Target: a Pezizomycotina protein annotated as Glyoxalase/Bleomycin resistance protein/Dihydroxybiphenyl dioxygenase, possibly one domain of it: MASPSSYPPGTHHVPPPRASSPATANFRLNHLMLRITNPEASLRFYNDFLGLHTIFVFNTGAWTIYYLGPPSVSMSELGTASGLLELYHIPGHLDAYKNGNENGGEGFGHIGFTVPDVENALQRAAEFGFKVIKPLGENGVETMGVPSFVKDEDVVEGYKFVFRQLAFVVDPDGYWVELVPQVVRSPSN

Starting binder, a nanobody (each chain is numbered sequentially from its first residue shown): QVKLQESGGGLVQPGESLTLSCAVSVRISDLRSVGWYRQAPGKQREMVASILKDGSTIYLDSVKGRFTVSRDNTKNTVKLQMNSLKPEDTAIYYCNAFRLESGRLYDYWGQGTQVTVSS

Backbone model:
Amino acid sequence: MASPSSYPPGTHHVPPPRASSPATANFRLNHLMLRITNPEASLRFYNDFLGLHTIFVFNTGAWTIYYLGPPSVSMSELGTASGLLELYHIPGHLDAYKNGNENGGEGFGHIGFTVPDVENALQRAAEFGFKVIKPLGENGVETMGVPSFVKDEDVVEGYKFVFRQLAFVVDPDGYWVELVPQVVRSPSN
Amino acid sequence: QVKLQESGGGLVQPGESLTLSCAVSVRISDLRSVGWYRQAPGKQREMVASILKDGSTIYLDSVKGRFTVSRDNTKNTVKLQMNSLKPEDTAIYYCNAFRLESGRLYDYWGQGTQVTVSS
Repeated sequence: MASPSSYPPGTHHVPPPRASSPATANFRLNHLMLRITNPEASLRFYNDFLGLHTIFVFNTGAWTIYYLGPPSVSMSELGTASGLLELYHIPGHLDAYKNGNENGGEGFGHIGFTVPDVENALQRAAEFGFKVIKPLGENGVETMGVPSFVKDEDVVEGYKFVFRQLAFVVDPDGYWVELVPQVVRSPSN
Repeated sequence: QVKLQESGGGLVQPGESLTLSCAVSVRISDLRSVGWYRQAPGKQREMVASILKDGSTIYLDSVKGRFTVSRDNTKNTVKLQMNSLKPEDTAIYYCNAFRLESGRLYDYWGQGTQVTVSS
């Protein structure tokens, strides 16, 4: 059995504010990288459906990099931006990539986009033919990205309150993409 | 393996109705989603209607109010009632299901059934 957490379940624990450190001044989480099998399909998903744009494409000679980001970000701004997505298309790799959620997780889980209207985004997913794996309002451990030994009854209502506000779609390679409202209501409020 | 067999397609005139049916070889309650996609010549495949495990439905905006997706868990069938058909509804309609099994998505497709709406 896993050791219990010292944090009370079902509410947000909000630590005290942390003072900025000169040692990490101007550090930022800049980008994530995913391996893809079909660039046209991925660009349709991330650019056309989710509103990113291709900042650059770079052919290394062995594979091609598609570097995506918000429409406002140019190549000269890469060093100060956040929210960038790097896609590797490796010719000759024919097998599907693992999405990280198999068998209760192999490290990677999902990426998230905050959107103003999750239901509208789900309706747009239908227009594009993309799969919705979790609708708003649903709870169930099978879409929480946890091992199969975690049962629905093990998950407290405080988390289920939050989880009902979230949705998931899947990209062309099977990676999970969370759609998050720009305001998520807390169970303690 | 999940097998999906569609039936009910055909040629109709504008304004008429059709019911598509899909026989599913497993318990529908074991599936994350069941539903219908369509693909017209020269166009991308689009989701027409889907029923998720919790019973919620998602419809393509252009078919809302005209099409109704339903499932019968006892008979393991999925139906698409298509009313007020228009020429732009002409396409091959595919039954689709997927399951989520220990975090892995398995996607299943029927062979498709042609719906043609002519004037």

Every structure and every verdict on binding here comes from computation; nothing has been measured in the laboratory.

## Trial 1: K53Y, I58L, F98H, S102A

This mutant changes Lys53 and Ile58 in CDR2 and Phe98 and Ser102 in CDR3. By the model, it is much less likely to bind than the parent, here the starting design, which stays in place. In the parent, Lys53 forms a salt bridge with the target's Glu142, Ile58 rests on Val132, Phe98 covers Lys131 and Ile133, and Ser102 pairs backbone to backbone with Asn103. The mutant has no placement the model trusts, so its new contacts can't be read. Losing the lysine's charge may contribute, but the four substitutions can't be separated.

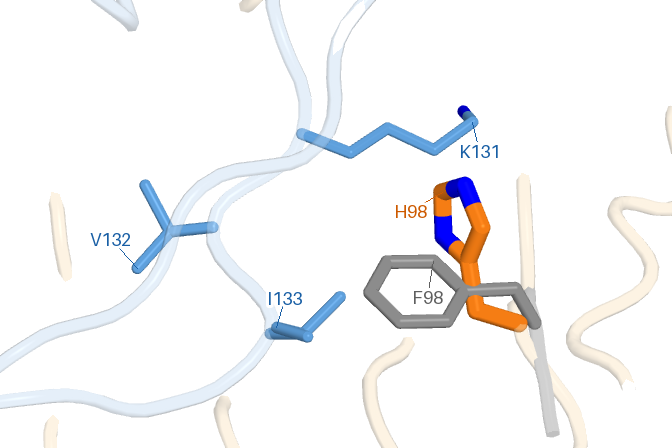
F98H near the target's Lys131, Val132 and Ile133, with the old side chain in gray, the new one in orange and the target's residues in blue; the mutant is laid onto the parent's pose. In every panel, a dashed line is a polar contact in that particular model; the text follows the consensus of the predictions, so the two can differ.

## Trial 2: L52F

The substitution is at position 52 in CDR2. The mutant is much more likely to bind, by the model, and becomes the parent. Leu52 touches the target's Val132 and Pro135, and Phe52 touches the same two residues. The likely gain is size: a larger nonpolar ring can cover more of this nonpolar patch. Elsewhere, Ile58 now reaches Leu122, Leu100 reaches Ile133 and Leu105 reaches Lys131.

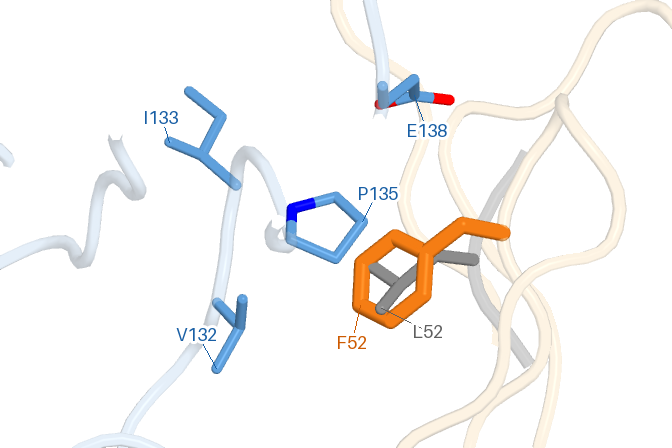
L52F beside the target's Val132, Ile133, Pro135 and Glu138.

## Trial 3: F52I, K53P, D54I, F98A

Three neighbors in CDR2 change together with Phe98 in CDR3. The combination is expected to hurt binding badly, and the parent is kept. Ile52 has no lasting contact where Phe52 covered Val132 and Pro135. Pro53 touches Pro135 but gives up the salt bridge to Glu142, and Ile54 only grazes Pro135, without the backbone hydrogen bond Asp54 made to Glu138. Ala98 still meets Lys131. The binder also shifts on the target, losing the Met47 backbone pairing with Ala126. Weaker nonpolar cover and a missing charge pair both fit the result, but no single substitution can be blamed.

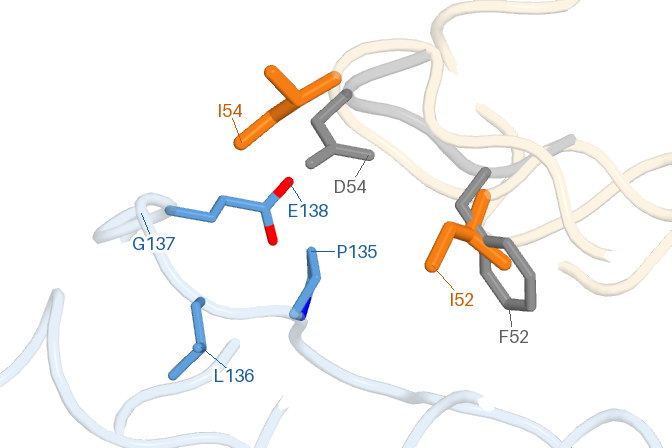
F52I and D54I near the target's Pro135, Leu136, Gly137 and Glu138, with the parent laid onto the mutant's pose.

## Trial 4: F98R

Here Phe98 in CDR3 changes alone. The mutant is much less likely to bind, by the model, so the parent remains. Phe98 lies against the target's Lys131, and Arg98 still does. The probable trouble is charge, since arginine places a second positive group beside a lysine. Contacts farther away go too: Tyr37 with Gly129, the Met47 backbone pairing with Ala126, and Ile58 with Leu122.

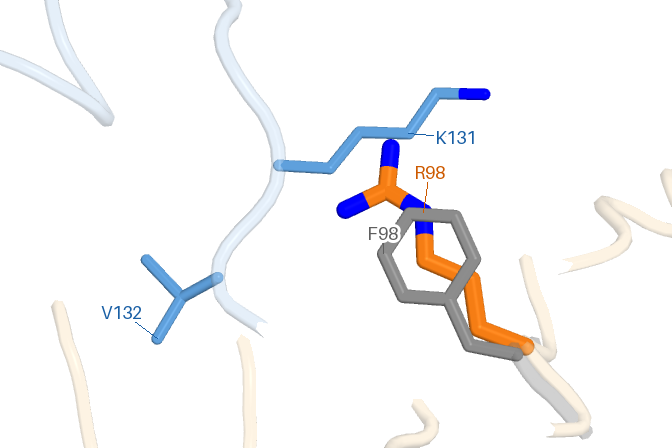
F98R beside the target's Lys131 and Val132.

## Trial 5: S56N

Position 56 is in CDR2. This substitution is expected to help, and the mutant becomes the parent. Ser56 only grazes the target's Pro135, while Asn56 rests firmly against it, plausibly because its side chain is longer. Asn96 in CDR3 also gains a hydrogen bond to Lys131. There is a cost, as Leu100 leaves Ile133 and Leu105 leaves Lys131, yet the balance is predicted to be favorable.

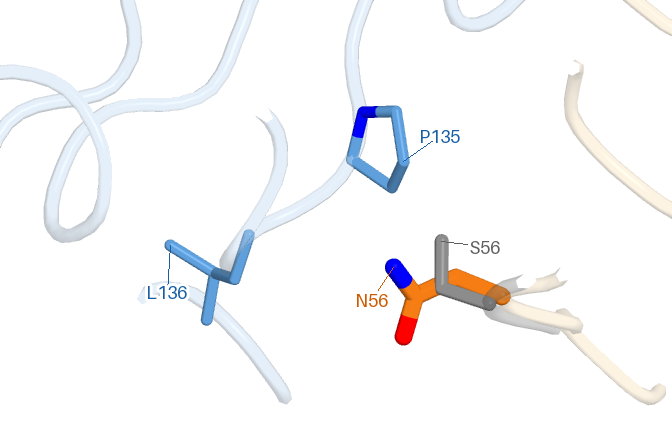
S56N near the target's Pro135 and Leu136.

## Trial 6: I58L, Y59S, R104F, D107S

Two CDR2 residues and two CDR3 residues change at once. By the model, the mutant is far less likely to bind, and the parent stays. Its pose is different: Leu58 meets Leu136 instead of Leu122 and Val132, and Ser59 loses the slight touch Tyr59 had on Gln123. Phe104 leaves Glu102 for Gly129, Phe130 and Lys131. Ser107 hydrogen-bonds to Gln123, whereas Asp107 formed a salt bridge with Lys131. Removing two charged side chains from a site with charged partners probably matters, though the shares of the four substitutions are unknown.

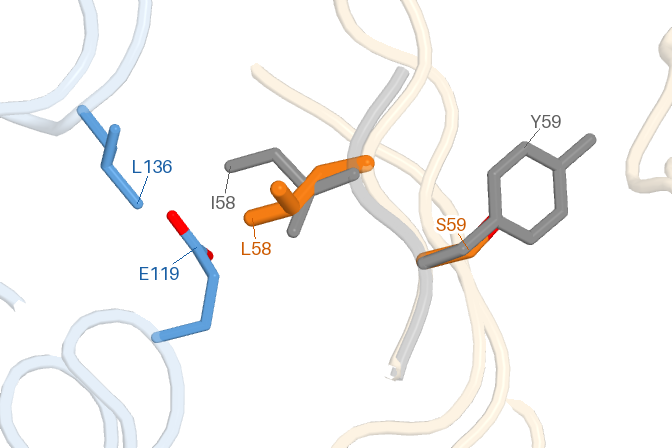
I58L and Y59S near the target's Glu119 and Leu136, with the parent laid onto the mutant's pose.

## Trial 7: I58S

Ile58, near the end of CDR2, changes alone. The substitution is expected to hurt severely, and the parent is unchanged. Ile58 sits against the target's Leu122 and Val132; Ser58 holds no lasting contact. A small polar side chain is likely a poor replacement for a nonpolar one between two nonpolar residues. The damage spreads, with Arg32 losing its hydrogen bond to the backbone of Ile133 and Asn56 its contact with Pro135.

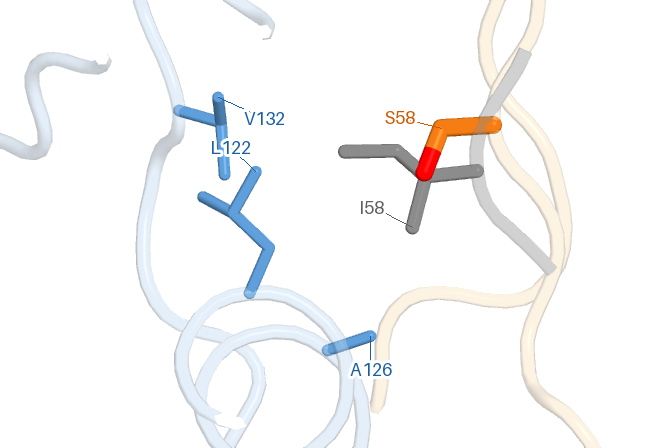
I58S near the target's Leu122, Ala126 and Val132.

## Trial 8: Y59W

The next position along, Tyr59, is substituted. The model puts the mutant about level with the parent, which is kept. Tyr59 only skims the target's Gln123, and Trp59 does little more, skimming Gln123 and Ala126. One aromatic side chain replaces another at the rim, so a small effect is reasonable. Some contacts of Arg32 with Ile133 and of Leu105 with Val170 disappear without a clear penalty.

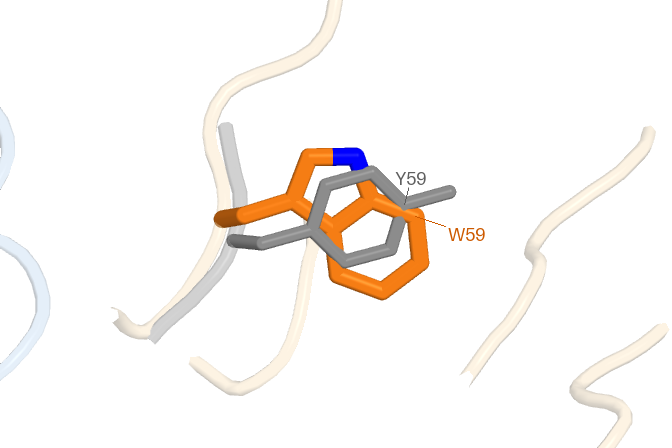
Y59W, with no target residue close enough to be drawn.

## Trial 9: K53E

This substitution reverses the charge at position 53 in CDR2. The mutant is much less likely to bind, by the model, and the parent holds. Lys53 forms a salt bridge with the target's Glu142; Glu53 faces that same residue with a like charge. Repulsion in place of attraction is the simplest explanation. Asp54 also loses its backbone hydrogen bond to Glu138, and Leu105 its contact with Val170.

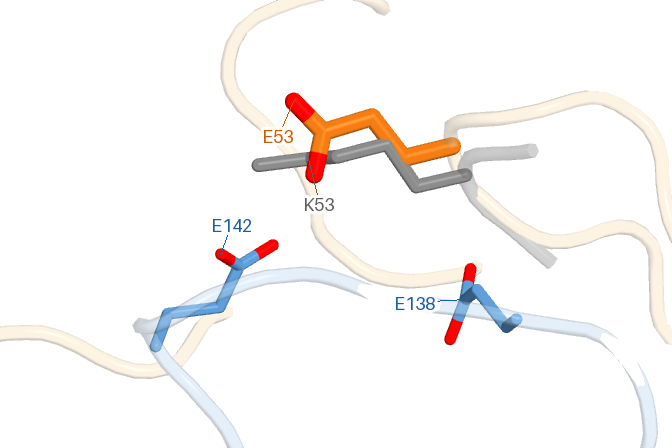
K53E facing the target's Glu138 and Glu142.

## Trial 10: F98V

Phe98 in CDR3 becomes a smaller nonpolar residue. The predicted change in binding is negligible, so the parent is retained. Phe98 lies on the target's Ile133 in this parent, while Val98 lies on Lys131. The Asn96 hydrogen bond to Lys131 is lost. Valine is uncharged and nonpolar like phenylalanine, which may be why it is tolerated where F98R was not.

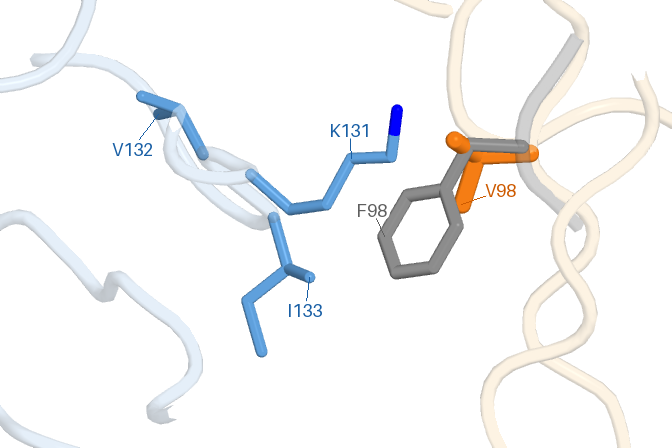
F98V near the target's Lys131, Val132 and Ile133.

## Trial 11: K53R, I58V, F98R, S102G

Two substitutions fall in CDR2 and two in CDR3. This mutant is expected to bind far less well, and the parent stands. The parent's contacts are the Lys53 salt bridge with Glu142, Ile58 on Leu122 and Val132, Phe98 on Ile133, and the Ser102 backbone pairing with Asn103. The model finds no dependable placement for the mutant. F98R did great harm alone in an earlier parent, probably through its charge near Lys131, and may do so here; the other three can't be judged.

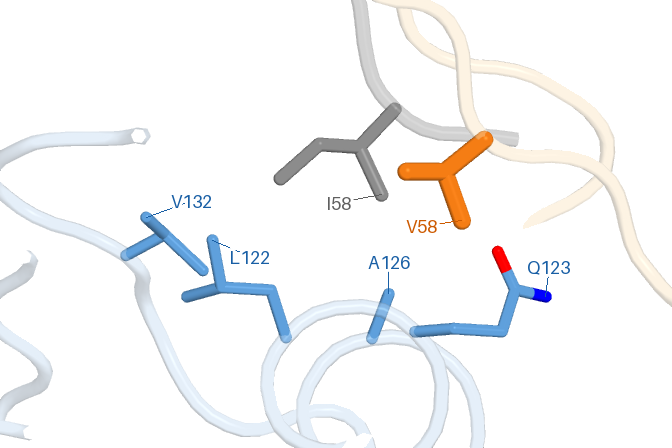
I58V near the target's Leu122, Gln123, Ala126 and Val132.

## Trial 12: F52E

Phe52 in CDR2 is replaced by an acidic residue. By the model, the mutant is much less likely to bind, and the parent is not replaced. Phe52 covers the target's Val132 and Pro135. With Glu52 the model no longer commits to a placement, so there are no new contacts to compare. A charged side chain is probably a poor match for that nonpolar patch.

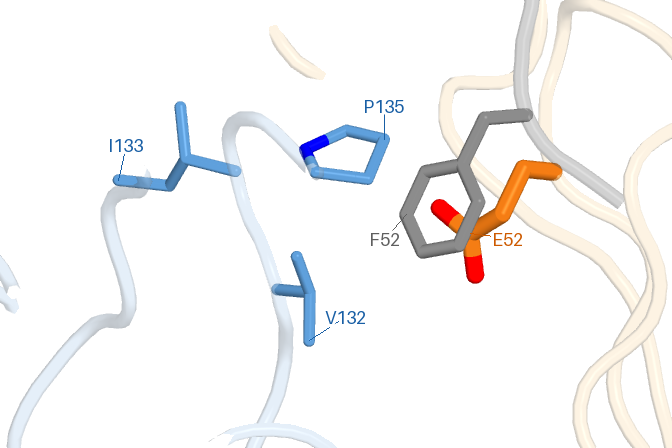
F52E near the target's Val132, Ile133 and Pro135.

## Trial 13: D30S, S33A, D54S, L105V

Two CDR1 residues, one CDR2 residue and one CDR3 residue change together. The mutant is more likely to bind, by the model, and becomes the parent with all four substitutions. Positions 30 and 33 have no lasting target contact before or after. Asp54 sits close to the target's Glu138, a like charge; Ser54 still touches Glu138 and hydrogen-bonds to it. Val105 keeps Val170, drops Gly174 and adds Lys131. Relief of the repulsion at Glu138 is a plausible source of the gain, but nothing here isolates it.

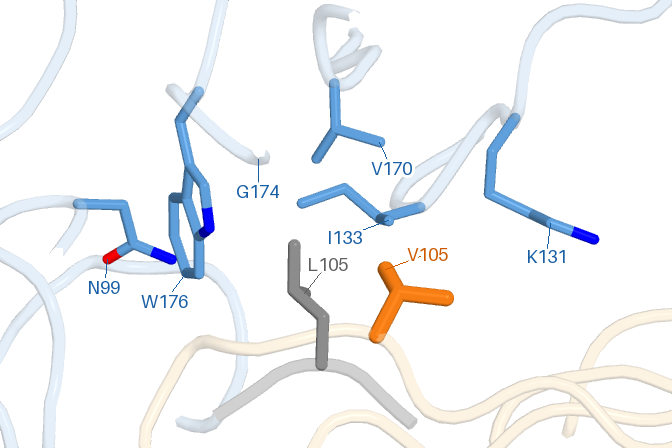
L105V near the target's Asn99, Lys131, Ile133, Val170, Gly174 and Trp176.

## Trial 14: S102V

Ser102 in CDR3 changes alone. This is expected to hurt binding, though less drastically than many substitutions above, and the parent is kept. Ser102 touches the target's Glu102. Val102 touches Glu102 and Asn103 and also pairs with Asn103 through its backbone, so the local contacts don't explain the drop. Ile58 does lose Leu122, and Val105 loses Val170, which may be part of the answer.

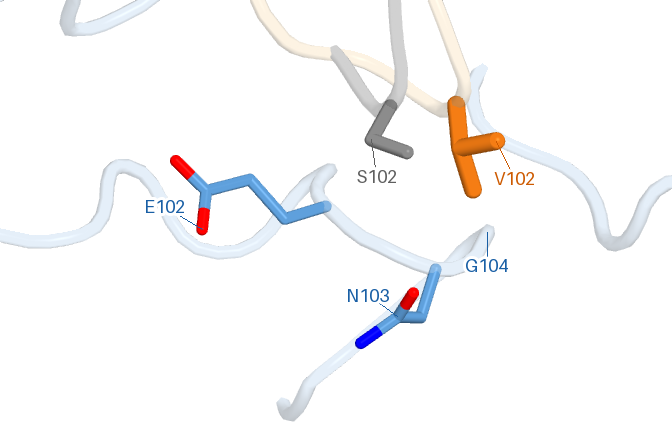
S102V near the target's Glu102, Asn103 and Gly104.

## Trial 15: I58L, F98W, S102Y, V105D

One CDR2 residue and three CDR3 residues are substituted. The mutant is far less likely to bind, by the model, and the parent remains. Leu58 keeps Val132 but loses Leu122 and Pro135. Trp98 holds the same two residues as Phe98, Lys131 and Ile133. Tyr102 moves from Glu102 to Asn103 and Ser148. Asp105 gains a salt bridge with Lys131 but gives up Val170, and hydrogen bonds to Lys131 from Tyr37 and Asn96 vanish. One new charge pair evidently doesn't make up for the rest; which substitution costs most is unclear.

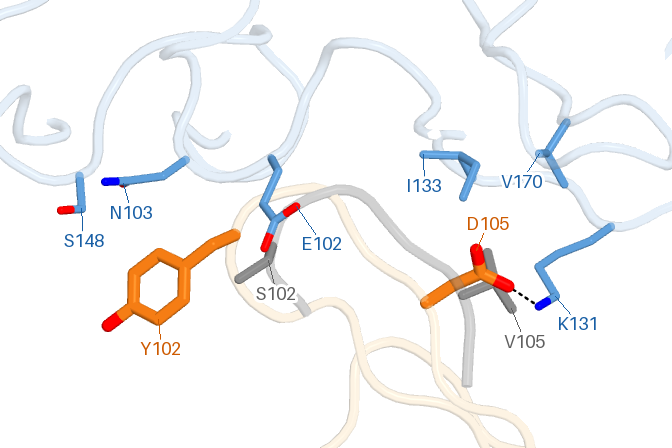
S102Y and V105D near the target's Glu102, Asn103, Lys131, Ile133, Ser148 and Val170.

## Trial 16: D107V

Asp107, late in CDR3, becomes nonpolar. The substitution is expected to hurt greatly, and the parent is unchanged. Asp107 forms a salt bridge with the target's Lys131; Val107 only rests against that lysine. Loss of the opposite charge is the likely reason. The Asn96 hydrogen bond to Lys131 goes as well, and new contacts from Leu100 and Ser102 don't rescue the mutant.

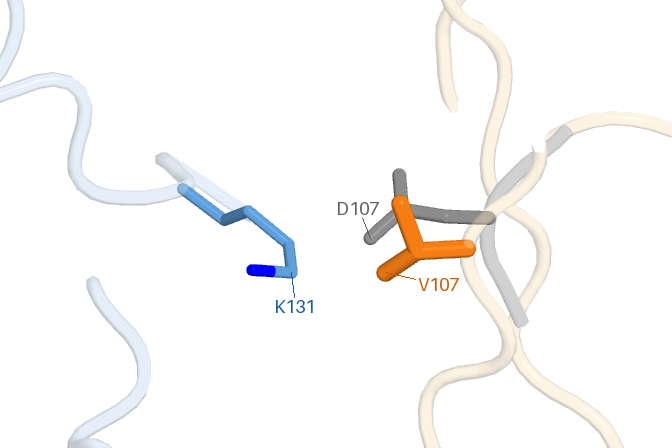
D107V beside the target's Lys131.

## Trial 17: V105I

Val105 in CDR3 gains a little bulk. By the model, the mutant is about as likely to bind as the parent, which stays. Val105 touches the target's Lys131 and Val170; Ile105 keeps both and adds Ile133. Against that, Tyr37 and Asn96 lose their hydrogen bonds to Lys131. The two side chains are alike in character, which fits so small a difference.

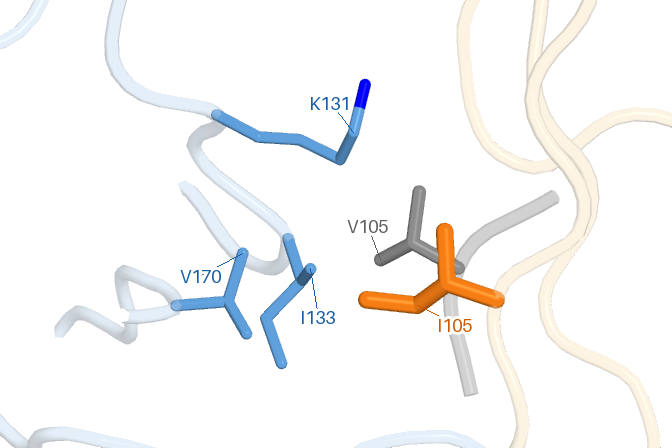
V105I near the target's Lys131, Ile133 and Val170.

## Trial 18: I58F, N96Q, F98R, R104K

One CDR2 residue and three CDR3 residues change. The mutant is much less likely to bind, by the model, and the parent is kept. Phe58 holds Leu122 but trades Val132 and Pro135 for Gln123 and Ala126. Gln96 loses the hydrogen bond to Lys131. Arg98 touches Lys131 and hydrogen-bonds to the backbone of Val132, while Lys104 touches Glu102 without the salt bridge Arg104 made. Arginine near Lys131 is again a likely burden, though the other substitutions may share the blame.

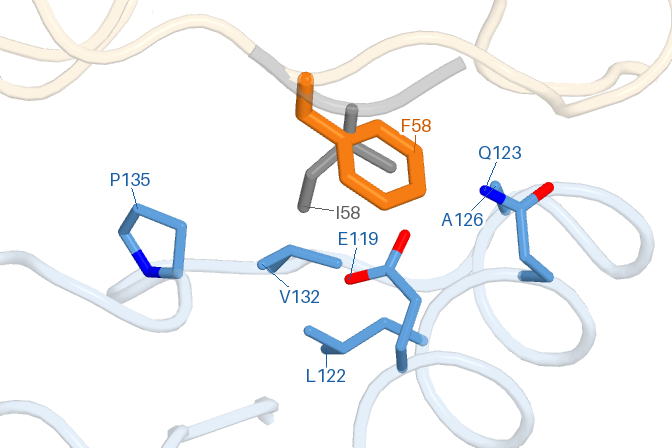
I58F near the target's Glu119, Leu122, Gln123, Ala126, Val132 and Pro135.

## The final design

The best design is the mutant from Trial 13, carrying L52F, S56N, D30S, S33A, D54S and L105V. By the model, it is much more likely to bind than the starting design: QVKLQESGGGLVQPGESLTLSCAVSVRISSLRAVGWYRQAPGKQREMVASIFKSGNTIYLDSVKGRFTVSRDNTKNTVKLQMNSLKPEDTAIYYCNAFRLESGRVYDYWGQGTQVTVSS

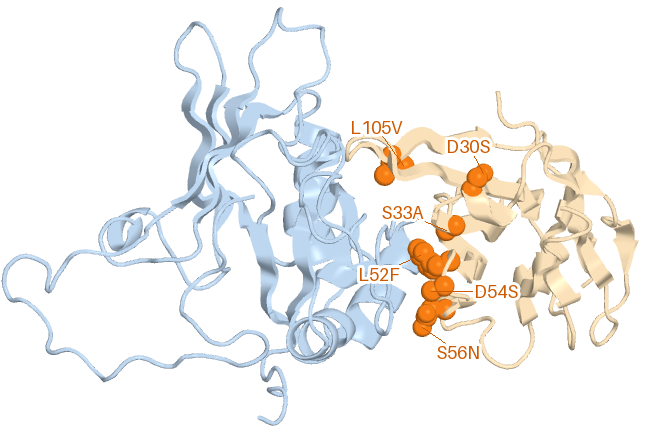
The whole final complex, with the target in pale blue, the binder in pale orange and the side chains that differ from the start as orange spheres.

## What this target wants from a binder

The predictions favor a nonpolar center flanked by matched charges. At position 52, a large aromatic residue is favored over leucine against the target's Val132 and Pro135, and glutamate is strongly disfavored. Position 58 appears to need a nonpolar side chain, since serine fails alone; leucine, valine and phenylalanine failed only in combinations, so isoleucine is the safe choice rather than a proven optimum.

Charge must suit the neighbor. Lys53 faces the target's Glu142, and glutamate there is predicted to be very costly. Asp107 faces Lys131, and valine can't replace it. Arg32 and Arg104 also form salt bridges, with Glu138 and Glu142 and with Glu102, and are best kept, although Arg32 was never varied and Arg104 only in combinations.

Position 98 tolerates phenylalanine or valine, but arginine beside Lys131 should be avoided. Position 105 accepts valine or isoleucine; aspartate appeared only in a failed combination. Asparagine is favored at 56, and serine at 54 is promising but unproven alone. At 102, serine is preferred to valine for reasons the contacts leave open. Position 59 offers little to gain from tryptophan.